Client: Two sequences to start with, residues numbered in order along each chain. The target is an AsnC-type helix-turn-helix domain from bacteria, a fold best known from transcription regulators: MDKIDRQILTILSQNSKLTNKEIGAIIHLTGQAVGNRIAHLQQNGTIQRFKIEIKYSQTQFIRVFMDSNKYKDFEHFANAYQEVTAVYKVSGQACYLLVSHFAGNTLAEFIEALSKWARYSVETVIADKTVPVKIDDSFTN
The binder is a nanobody, and this is the first incumbent: EVQLVESGGGLVQAGGSLRLSCVASGITLSSSPVAWYRQPPGNERDWVATINRQYVSTADSVKGRFTVSRDNAKNTLYLQMNSLEPEDTATYYCWDMYRVIWGQGTLVTVSS

Modelled complex:
Amino acid sequence: MDKIDRQILTILSQNSKLTNKEIGAIIHLTGQAVGNRIAHLQQNGTIQRFKIEIKYSQTQFIRVFMDSNKYKDFEHFANAYQEVTAVYKVSGQACYLLVSHFAGNTLAEFIEALSKWARYSVETVIADKTVPVKIDDSFTN
Amino acid sequence: EVQLVESGGGLVQAGGSLRLSCVASGITLSSSPVAWYRQPPGNERDWVATINRQYVSTADSVKGRFTVSRDNAKNTLYLQMNSLEPEDTATYYCWDMYRVIWGQGTLVTVSS
């Protein structure tokens, strides 16, 4: 992946609705040249998919501590909930870290089901203190 | 009493089709994540597909051949199996993942 590809990825990460011509105007390429590079990045798997950033009303980080060897079954259980947007198998004391967005009573219902699988801890986000990170210079040098 | 009862298994030739049913009683399936699993002879059980509300996920090994659906009025989960292969031979189970309740299973045998 060269410098031009990294510039394209940076631009798309900030606004993926820009046209190939608009991207080309920023980085001094034709729209066709941009389009060819994006198609290659998709074909080789560097661009996995296009997504949107959603503001959720609630966010939880749930650590899962398995006492059984039913890891694959647990993964299918956790992935069955659309409110669970990430399932990470992690190193350390926990077996999994879930990122979830349950609201109202649905968290309690999920936790009741989860307790039949594993021990857990739930951390509900009180406030998001993230400062947005620009990724332009990290790709160029 | 809470029960899940699978049916529709049997012997079928390779390339054939079957539709499995899982009828629930004592619970309502419509808001639970429910799944199909299978256990091939002499092997551990494998996940086949899950439906939760409107969302379906399917194991790669059966994607495009098997379809999961649910009829909420009949409280029934279905597995439509097409283009069956001998490797699909297994006992098929339905599973309420919220309550952790299994059915008794239905045997599918695919002859070559």
């Amino acid at each position: 992946m060269d410098k031009i590809d990294r510039q394209i990825l940076t631009i798309l990460s900030q606004n993926s609705k820009l046209t190939n011509k608009e991207i080309g105007a920023i980085i001094h390429l034709t729209g066709q040249a941009v389009g060819n590079r994006i198609a290659h990045l998709q074909q080789n798997g560097t661009i996995q998919r296009f997504k949107i950033e959603i503001k959720y009303s609630q966010t939880q980080f749930i650590r899962v501590f398995m006492d059984s060897n039913k890891y694959k079954d647990f993964e299918h259980f956790a992935n069955a909930y659309q409110e669970v947007t990430a399932v990470y198998k992690v190193s350390g004391q926990a077996c999994y870290l879930l990122v979830s967005h349950f609201a109202g009573n649905t968290l309690a219902e999920f936790i009741e089901a989860l307790s039949k699988w594993a021990r857990y801890s739930v951390e509900t986000v009180i406030a998001d203190k993230t400062v947005p990170v620009k990724i332009d210079d990290s790709f160029t040098n | 009493e809470v029960q899940l009862v699978e049916s529709g298994g049997g012997l079928v030739q390779a390339g054939g089709s079957l539709r499995l049913s899982c009828v629930a009683s004592g619970i309502t399936l419509s808001s639970s994540p429910v799944a199909w699993y299978r256990q091939p002879p002499g092997n551990e059980r494998d996940w086949v597909a899950t439906i939760n509300r409107q969302y379906v996920s399917t194991a790669d090994s059966v994607k495009g051949r098997f379809t999961v659906s649910r009829d909420n009025a009949k409280n029934t989960l279905y597995l439509q199996m097409n283009s069956l292969e001998p490797e699909d031979t297994a006992t098929y189970y339905c599973w309420d993942m919220y309550r952790v309740i299994w059915g008794q299973g239905t045997l599918v045998t695919v002859s070559s």
Where does it sit on the target?

Consultant: On a helical surface formed by the target's D73, H76, F77, N79, A80, A113, K116 and W117, plus the neighbouring loop of Y81, Q82 and E83. CDR2 of the binder faces A80 and that loop, and CDR3 lies across the helices. Both the structures and the outcomes I describe are computed; nobody has measured this binding.

Client: First variant: P33I+M97A. In the incumbent, P33 in CDR1 packs against the target's Y81, and M97 in CDR3 against H76 and F77. Is the interaction with the target likely to be reinforced by this pair?

Consultant: No, likely undermined, and the predicted loss is large. The incumbent stays. The model settles on no reliable placement, so there are no new contacts to read. Alanine is much smaller than methionine, so lost packing on H76 and F77 is a plausible cause, but the pair can't be separated.

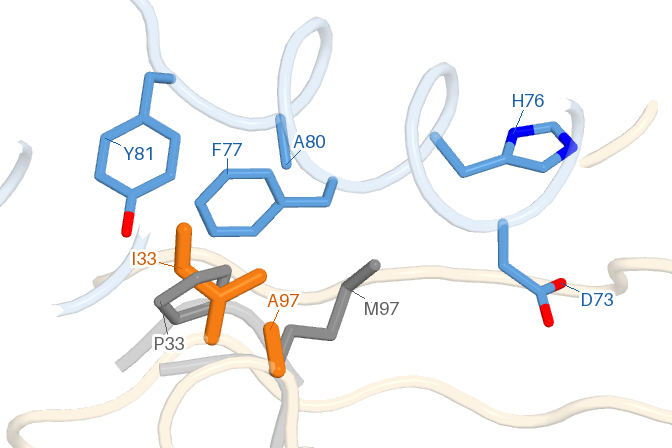
P33I and M97A, with the old side chains in gray, the new ones in orange and the target's D73, H76, F77, A80 and Y81 in blue. Throughout, dashed lines are the polar contacts of just the one model drawn; some don't hold up in repeat predictions, and the text doesn't count them.

Client: Next, P33E+Y55V. P33 still packs on Y81, while Y55 in CDR2 packs on the target's Q82 and hydrogen-bonds to it. Could I trouble you to assess whether this makes a better or a worse binder?

Consultant: A much worse binder, by prediction, so the incumbent is unchanged. Again the modelled pose is too uncertain to give contacts. P33E puts a negative charge where a compact, nonpolar residue met an aromatic ring, which may be costly. Y55V changes at the same time, so neither mutation can be blamed alone.

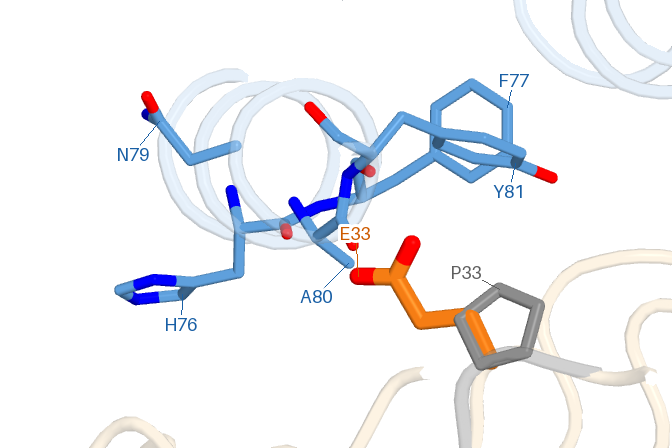
P33E laid onto the earlier design's pose, near the target's H76, F77, N79, A80 and Y81.

Client: Now a single mutation, N52G. N52 in CDR2 packs on the target's A80, and its side chain hydrogen-bonds to A80's backbone. What verdict would you give it for binding the target?

Consultant: Unfavourable; predicted binding goes down, and N52 stays. Glycine has no side chain to make that hydrogen bond or fill the space over A80, which probably explains the drop. The variant's own pose is too unsure to confirm it.

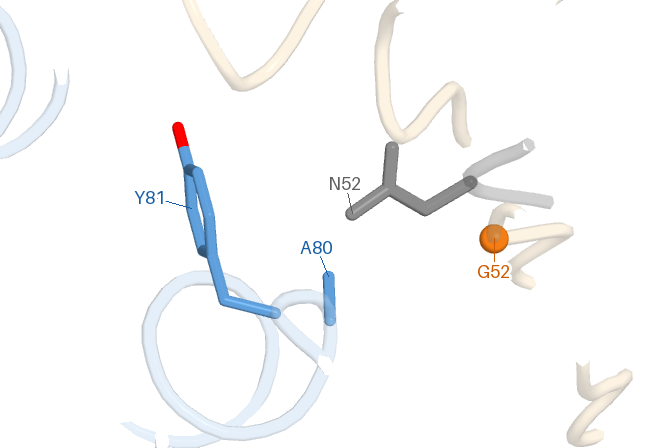
N52G beside the target's A80 and Y81.

Client: Y55S, then, on its own. Y55 has that packing and hydrogen bond with Q82. Does the variant still hold onto the target as well as before?

Consultant: Yes, just as well, according to the prediction, though a level result doesn't displace the incumbent. S55 still packs on Q82 but loses the hydrogen bond. Elsewhere P33 gains F77, while Y98 loses E109 and V100 loses K116. The likely reading is that neither the ring nor the hydrogen bond at 55 is essential.

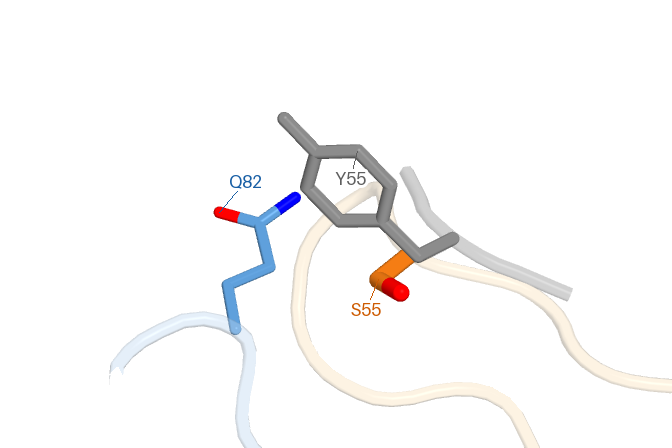
Y55S next to the target's Q82.

Client: S57N is also in CDR2. S57 has no steady contact with the target. Is the interaction likely to be reinforced by this mutation?

Consultant: Yes, likely reinforced, and the prediction makes this variant the new incumbent. The side chain of N57 hydrogen-bonds to the backbone of the target's N79. Asparagine is longer than serine and has an amide, so it can plausibly use a polar spot that was going unused.

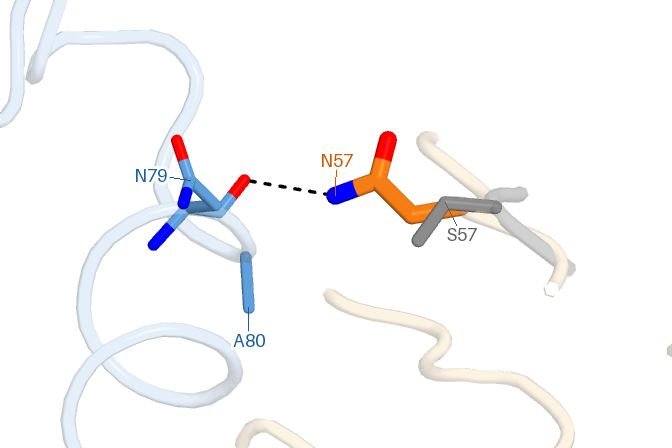
S57N with the target's N79 and A80.

Client: Building on N57, take Y55F+Y98H. Y55 now only packs on Q82. Y98 in CDR3 packs on the target's E112 and A113 and hydrogen-bonds to E112. Better or worse?

Consultant: Neither; it's predicted to stay comparable, so the N57 design remains the incumbent. F55 keeps the packing on Q82. H98 keeps A113 but loses both contacts with E112, and P33 gains A80. The E112 hydrogen bond may therefore matter less than it looks, although a second mutation could be masking its loss.

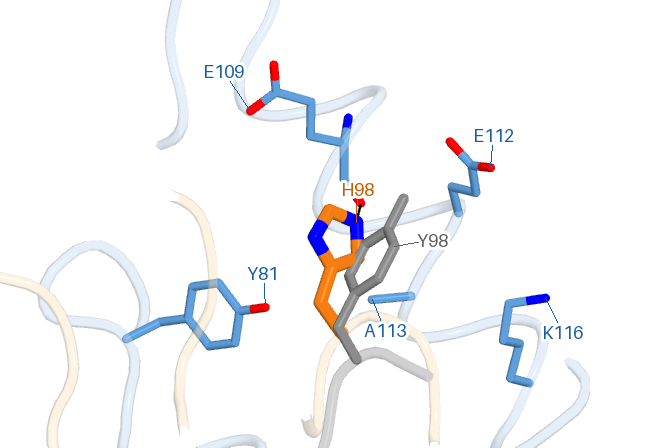
Y98H among the target's Y81, E109, E112, A113 and K116.

Client: R53N+W95D next. R53 in CDR2 forms a salt bridge with the target's E83, and W95 in CDR3 packs on D73 and W117. What verdict for binding?

Consultant: Strongly unfavourable; predicted binding falls far, and the incumbent holds. No dependable pose emerges. Asparagine carries no charge to pair with E83, and W95D swaps a large aromatic for an acid close to the target's own acidic D73. Either could do harm, and this variant doesn't say which does more.

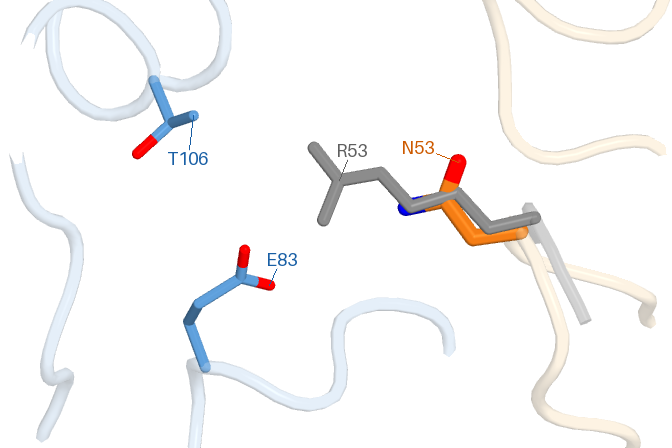
R53N laid onto the earlier design's pose, with the target's E83 and T106.

Client: R53T alone, then, with the same salt bridge at stake. Does it still hold on as well as before?

Consultant: No, it's predicted to hold on much less well, and R53 stays. Threonine is shorter and uncharged, so it can't replace the salt bridge with E83. With nothing else changed, the loss belongs to this position, even though the variant's contacts can't be resolved.

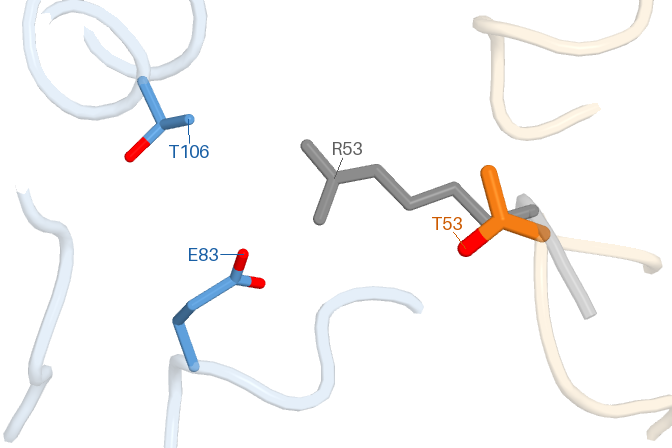
R53T near the target's E83 and T106.

Client: What about a greasy residue there: R53L+Y98F? R53 has its E83 salt bridge, and Y98 its packing on E112 and A113 plus the E112 hydrogen bond. Is the interaction likely to be reinforced?

Consultant: No, likely undermined, so the incumbent stands. L53 makes no steady contact with the target. F98 still packs on A113 and picks up E109, but the hydrogen bond to E112 is gone. Losing the charge at 53 is the likelier cause, given R53T, though the pair doesn't prove it.

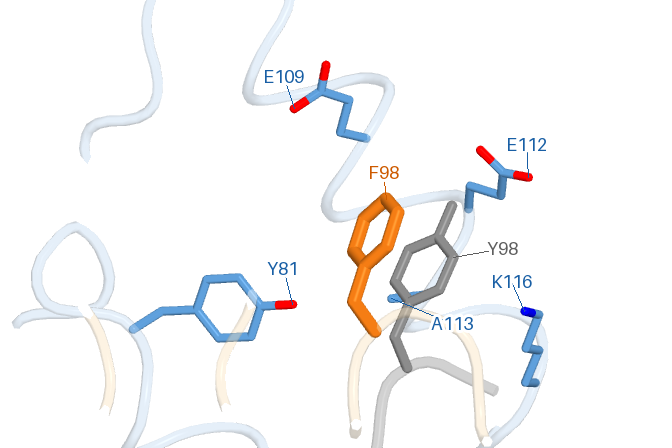
Y98F with the target's Y81, E109, E112, A113 and K116.

Client: Y55F+M97N. Y55 packs on Q82. M97 packs on H76, F77 and W117, and its backbone hydrogen-bonds to W117. A better or a worse binder?

Consultant: A worse one, by prediction; no change of incumbent. F55 keeps Q82. N97 packs only on F77, with a side-chain hydrogen bond to F77's backbone. P33 gains A80, but Y37 loses its packing and hydrogen bond with D73, and W95 loses D73. A polar side chain probably suits this nonpolar patch less well than methionine, though Y55F came along with it.

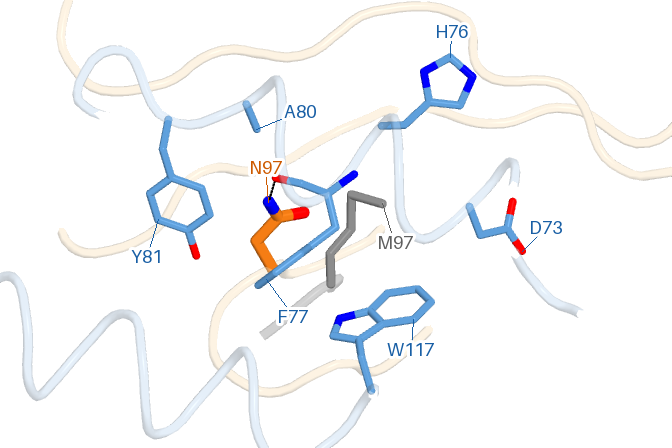
M97N facing the target's D73, H76, F77, A80, Y81 and W117.

Client: N52A+Y98D now. N52 packs on A80 and bonds to its backbone, and Y98 packs on E112 and A113 and bonds to E112. Your verdict?

Consultant: Unfavourable, with a large predicted drop, so both original residues stay. The pose is unreliable. Y98D places a negative charge near the target's acidic E109 and E112, where repulsion is a fair inference. N52A also removes a hydrogen-bonding side chain, so the blame can't be divided.

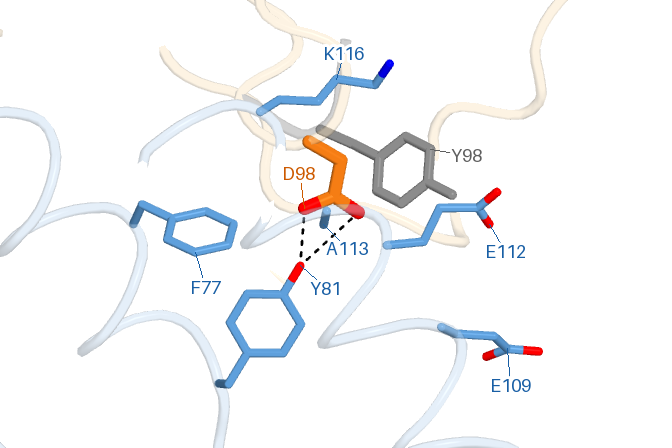
Y98D near the target's F77, Y81, E109, E112, A113 and K116.

Client: Q54E+V100L. Q54 in CDR2 has no steady target contact, and V100 in CDR3 packs on K116. Does the variant hold on as well as before?

Consultant: Yes, and even better, by prediction, so it becomes the incumbent, carrying N57, E54 and L100. L100 packs on W117 as well as K116, and Y55 gains A80. E54 still touches nothing steadily. The longer leucine is the more visible explanation, but E54 may contribute too.

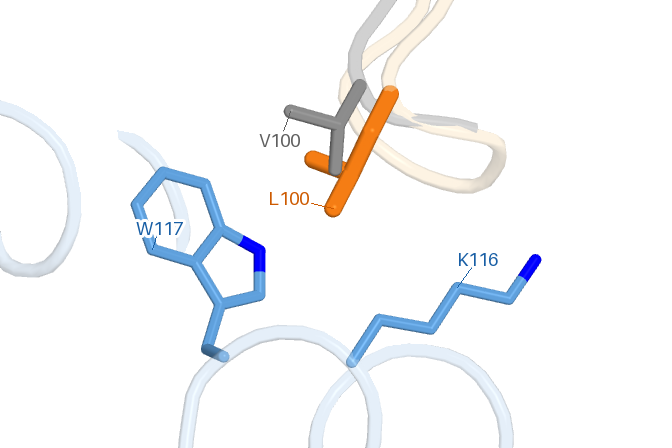
V100L against the target's K116 and W117.

Client: On that design, M97Y+R99D. M97 packs on H76 and F77, and R99, also in CDR3, only grazes K116. Is the interaction likely to be reinforced?

Consultant: No, likely undermined; the incumbent is kept. Y97 packs on H76, F77 and W117, and D99 still only grazes K116. P33 trades F77 for A80, while T50 and Y55 both lose A80. The bulkier ring may disturb the neighbouring packing, but R99D could also be responsible.

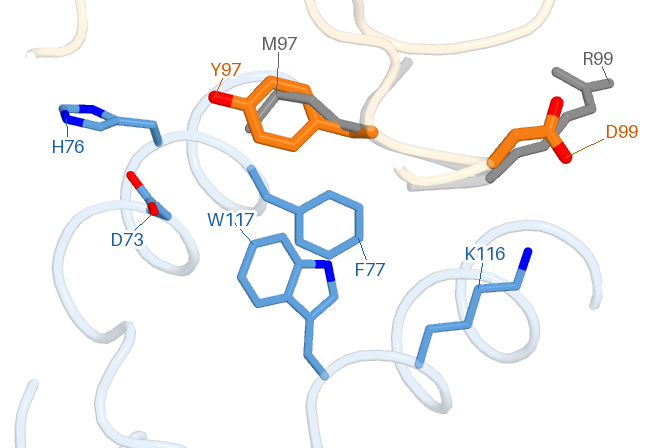
M97Y and R99D with the target's D73, H76, F77, K116 and W117.

Client: Y55E+L100F. Y55 packs on A80 and Q82, L100 on K116 and W117. Better or worse?

Consultant: Neither; predicted binding stays comparable, and the incumbent keeps its place. E55 still packs on Q82 but not A80, F100 keeps both of its contacts, and T50 loses A80. It seems position 100 can take a flat aromatic as well as leucine, unless the two mutations offset each other.

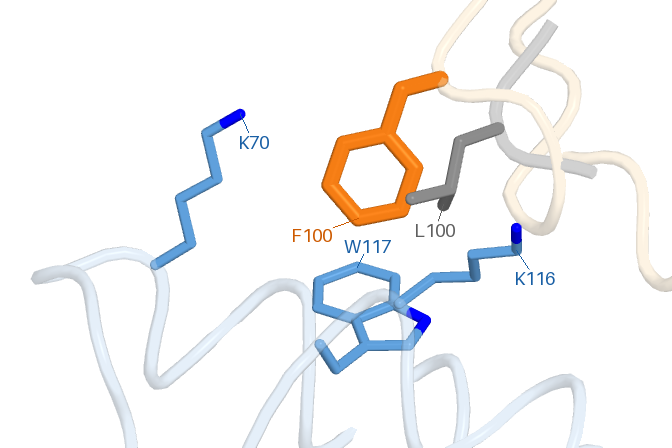
L100F beside the target's K70, K116 and W117.

Client: T50M+R53N. T50 in CDR2 packs on A80, and R53 has the salt bridge with E83. What verdict?

Consultant: Unfavourable, by a wide predicted margin, so neither is carried forward. M50 still packs on A80, but N53 has no steady contact. P33 also loses F77, and N57 loses its hydrogen bond to N79. The missing charge opposite E83 is the likeliest cause, with T50M's share unknown.

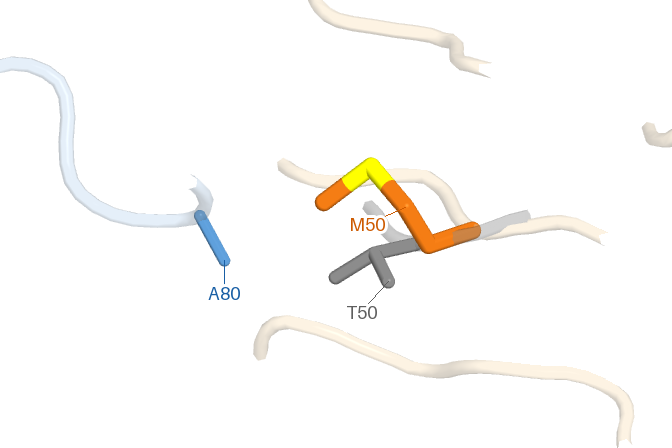
T50M over the target's A80.

Client: N52H+Y98A. N52 packs on A80 and bonds to its backbone. Y98 packs on A113, hydrogen-bonds to E112 through its side chain, and to K116 through its backbone. Does the variant hold on as well?

Consultant: Yes, and even better, the prediction says, making it the new incumbent. H52 packs on both A80 and Y81. A98 only brushes F77, Y81, A113 and K116, and T50 and Y55 lose A80. Histidine's aromatic ring next to Y81 may help, but the contacts lost at 98 leave the gain partly unexplained.

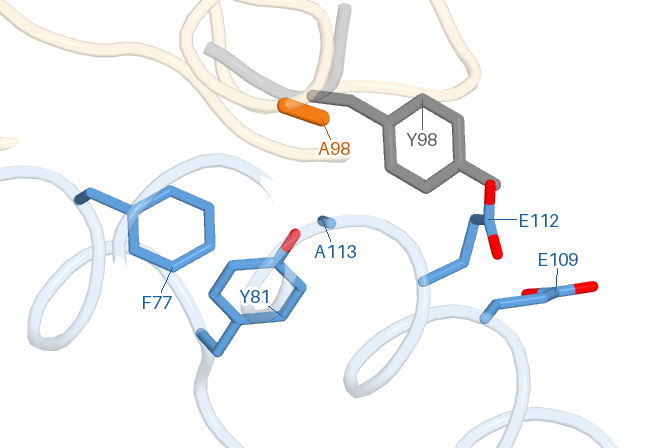
Y98A near the target's F77, Y81, E109, E112 and A113.

Client: L100R alone. L100 packs on K116 and W117. Is the interaction likely to be reinforced?

Consultant: No, likely undermined, so L100 stays. R100 keeps both packing contacts and even adds a side-chain hydrogen bond to K116's backbone. A positive charge beside the target's positive K116 probably outweighs that.

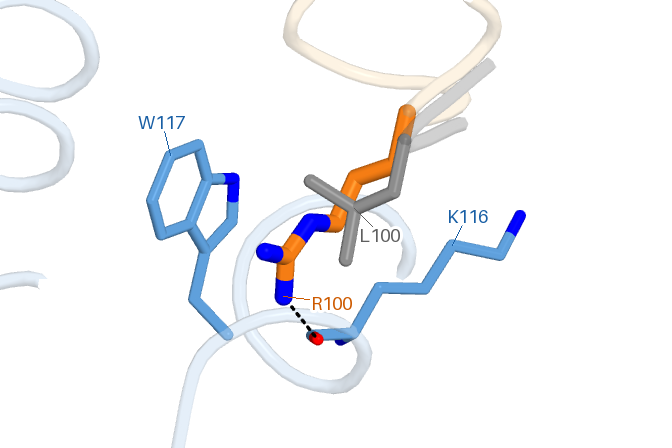
L100R with the target's K116 and W117.

Client: And H52M+M97I? H52 packs on A80 and Y81. M97 packs on H76, F77 and W117, with its backbone bonded to W117. Better or worse?

Consultant: A worse binder, by prediction, and the incumbent is retained. M52 keeps A80 and Y81. I97 keeps F77, W117 and the backbone hydrogen bond but loses H76, and P33 loses F77. The branched, shorter isoleucine may fill the space less well, though H52M could share the blame.

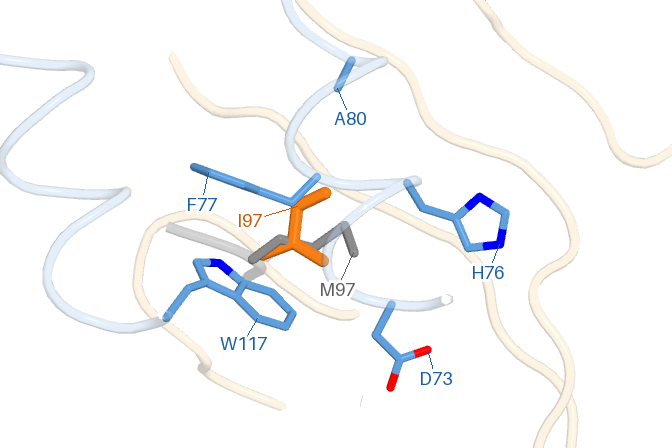
M97I facing the target's D73, H76, F77, A80 and W117.

Client: So which design comes out on top?

Consultant: The one carrying N52H, Q54E, S57N, Y98A and V100L, predicted to bind far better than the starting design. Its sequence: EVQLVESGGGLVQAGGSLRLSCVASGITLSSSPVAWYRQPPGNERDWVATIHREYVNTADSVKGRFTVSRDNAKNTLYLQMNSLEPEDTATYYCWDMARLIWGQGTLVTVSS

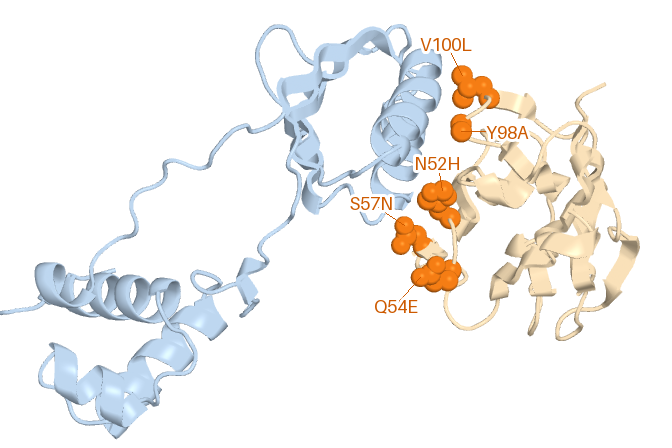
The whole final complex, target in pale blue and binder in pale orange, with the side chains that differ from the start as orange spheres.

Client: What does this target want from a binder?

Consultant: Above all, the predictions favor a positive charge at binder position 53, opposite the target's E83. R53T fails alone, and every other variant without R53 also does worse.

At 57, they favor a side chain that can hydrogen-bond to N79's backbone, as asparagine does. At 52, they favor one that covers A80: glycine loses ground alone, and histidine, reaching Y81 too, appears in a winning pair.

At 97, methionine against H76, F77 and W117 is the safest choice. Alanine, asparagine, tyrosine and isoleucine all appear in losing variants, though always with another mutation. At 100, leucine over K116 and W117 looks good and phenylalanine may serve, but arginine beside K116 is best avoided.

Position 55 is tolerant: serine alone is level with tyrosine. At 98, a hydrogen bond to E112 seems dispensable, since alanine sits in a winning pair, while an acid near E109 and E112 looks risky. Keeping P33 and W95 is prudent, but their replacements were only seen in losing pairs, so their own weight remains open.

The broader lesson is to match charge and shape before counting contacts: R100 gains a hydrogen bond and is still predicted to be worse, while A98 gives contacts up in a variant predicted to be better.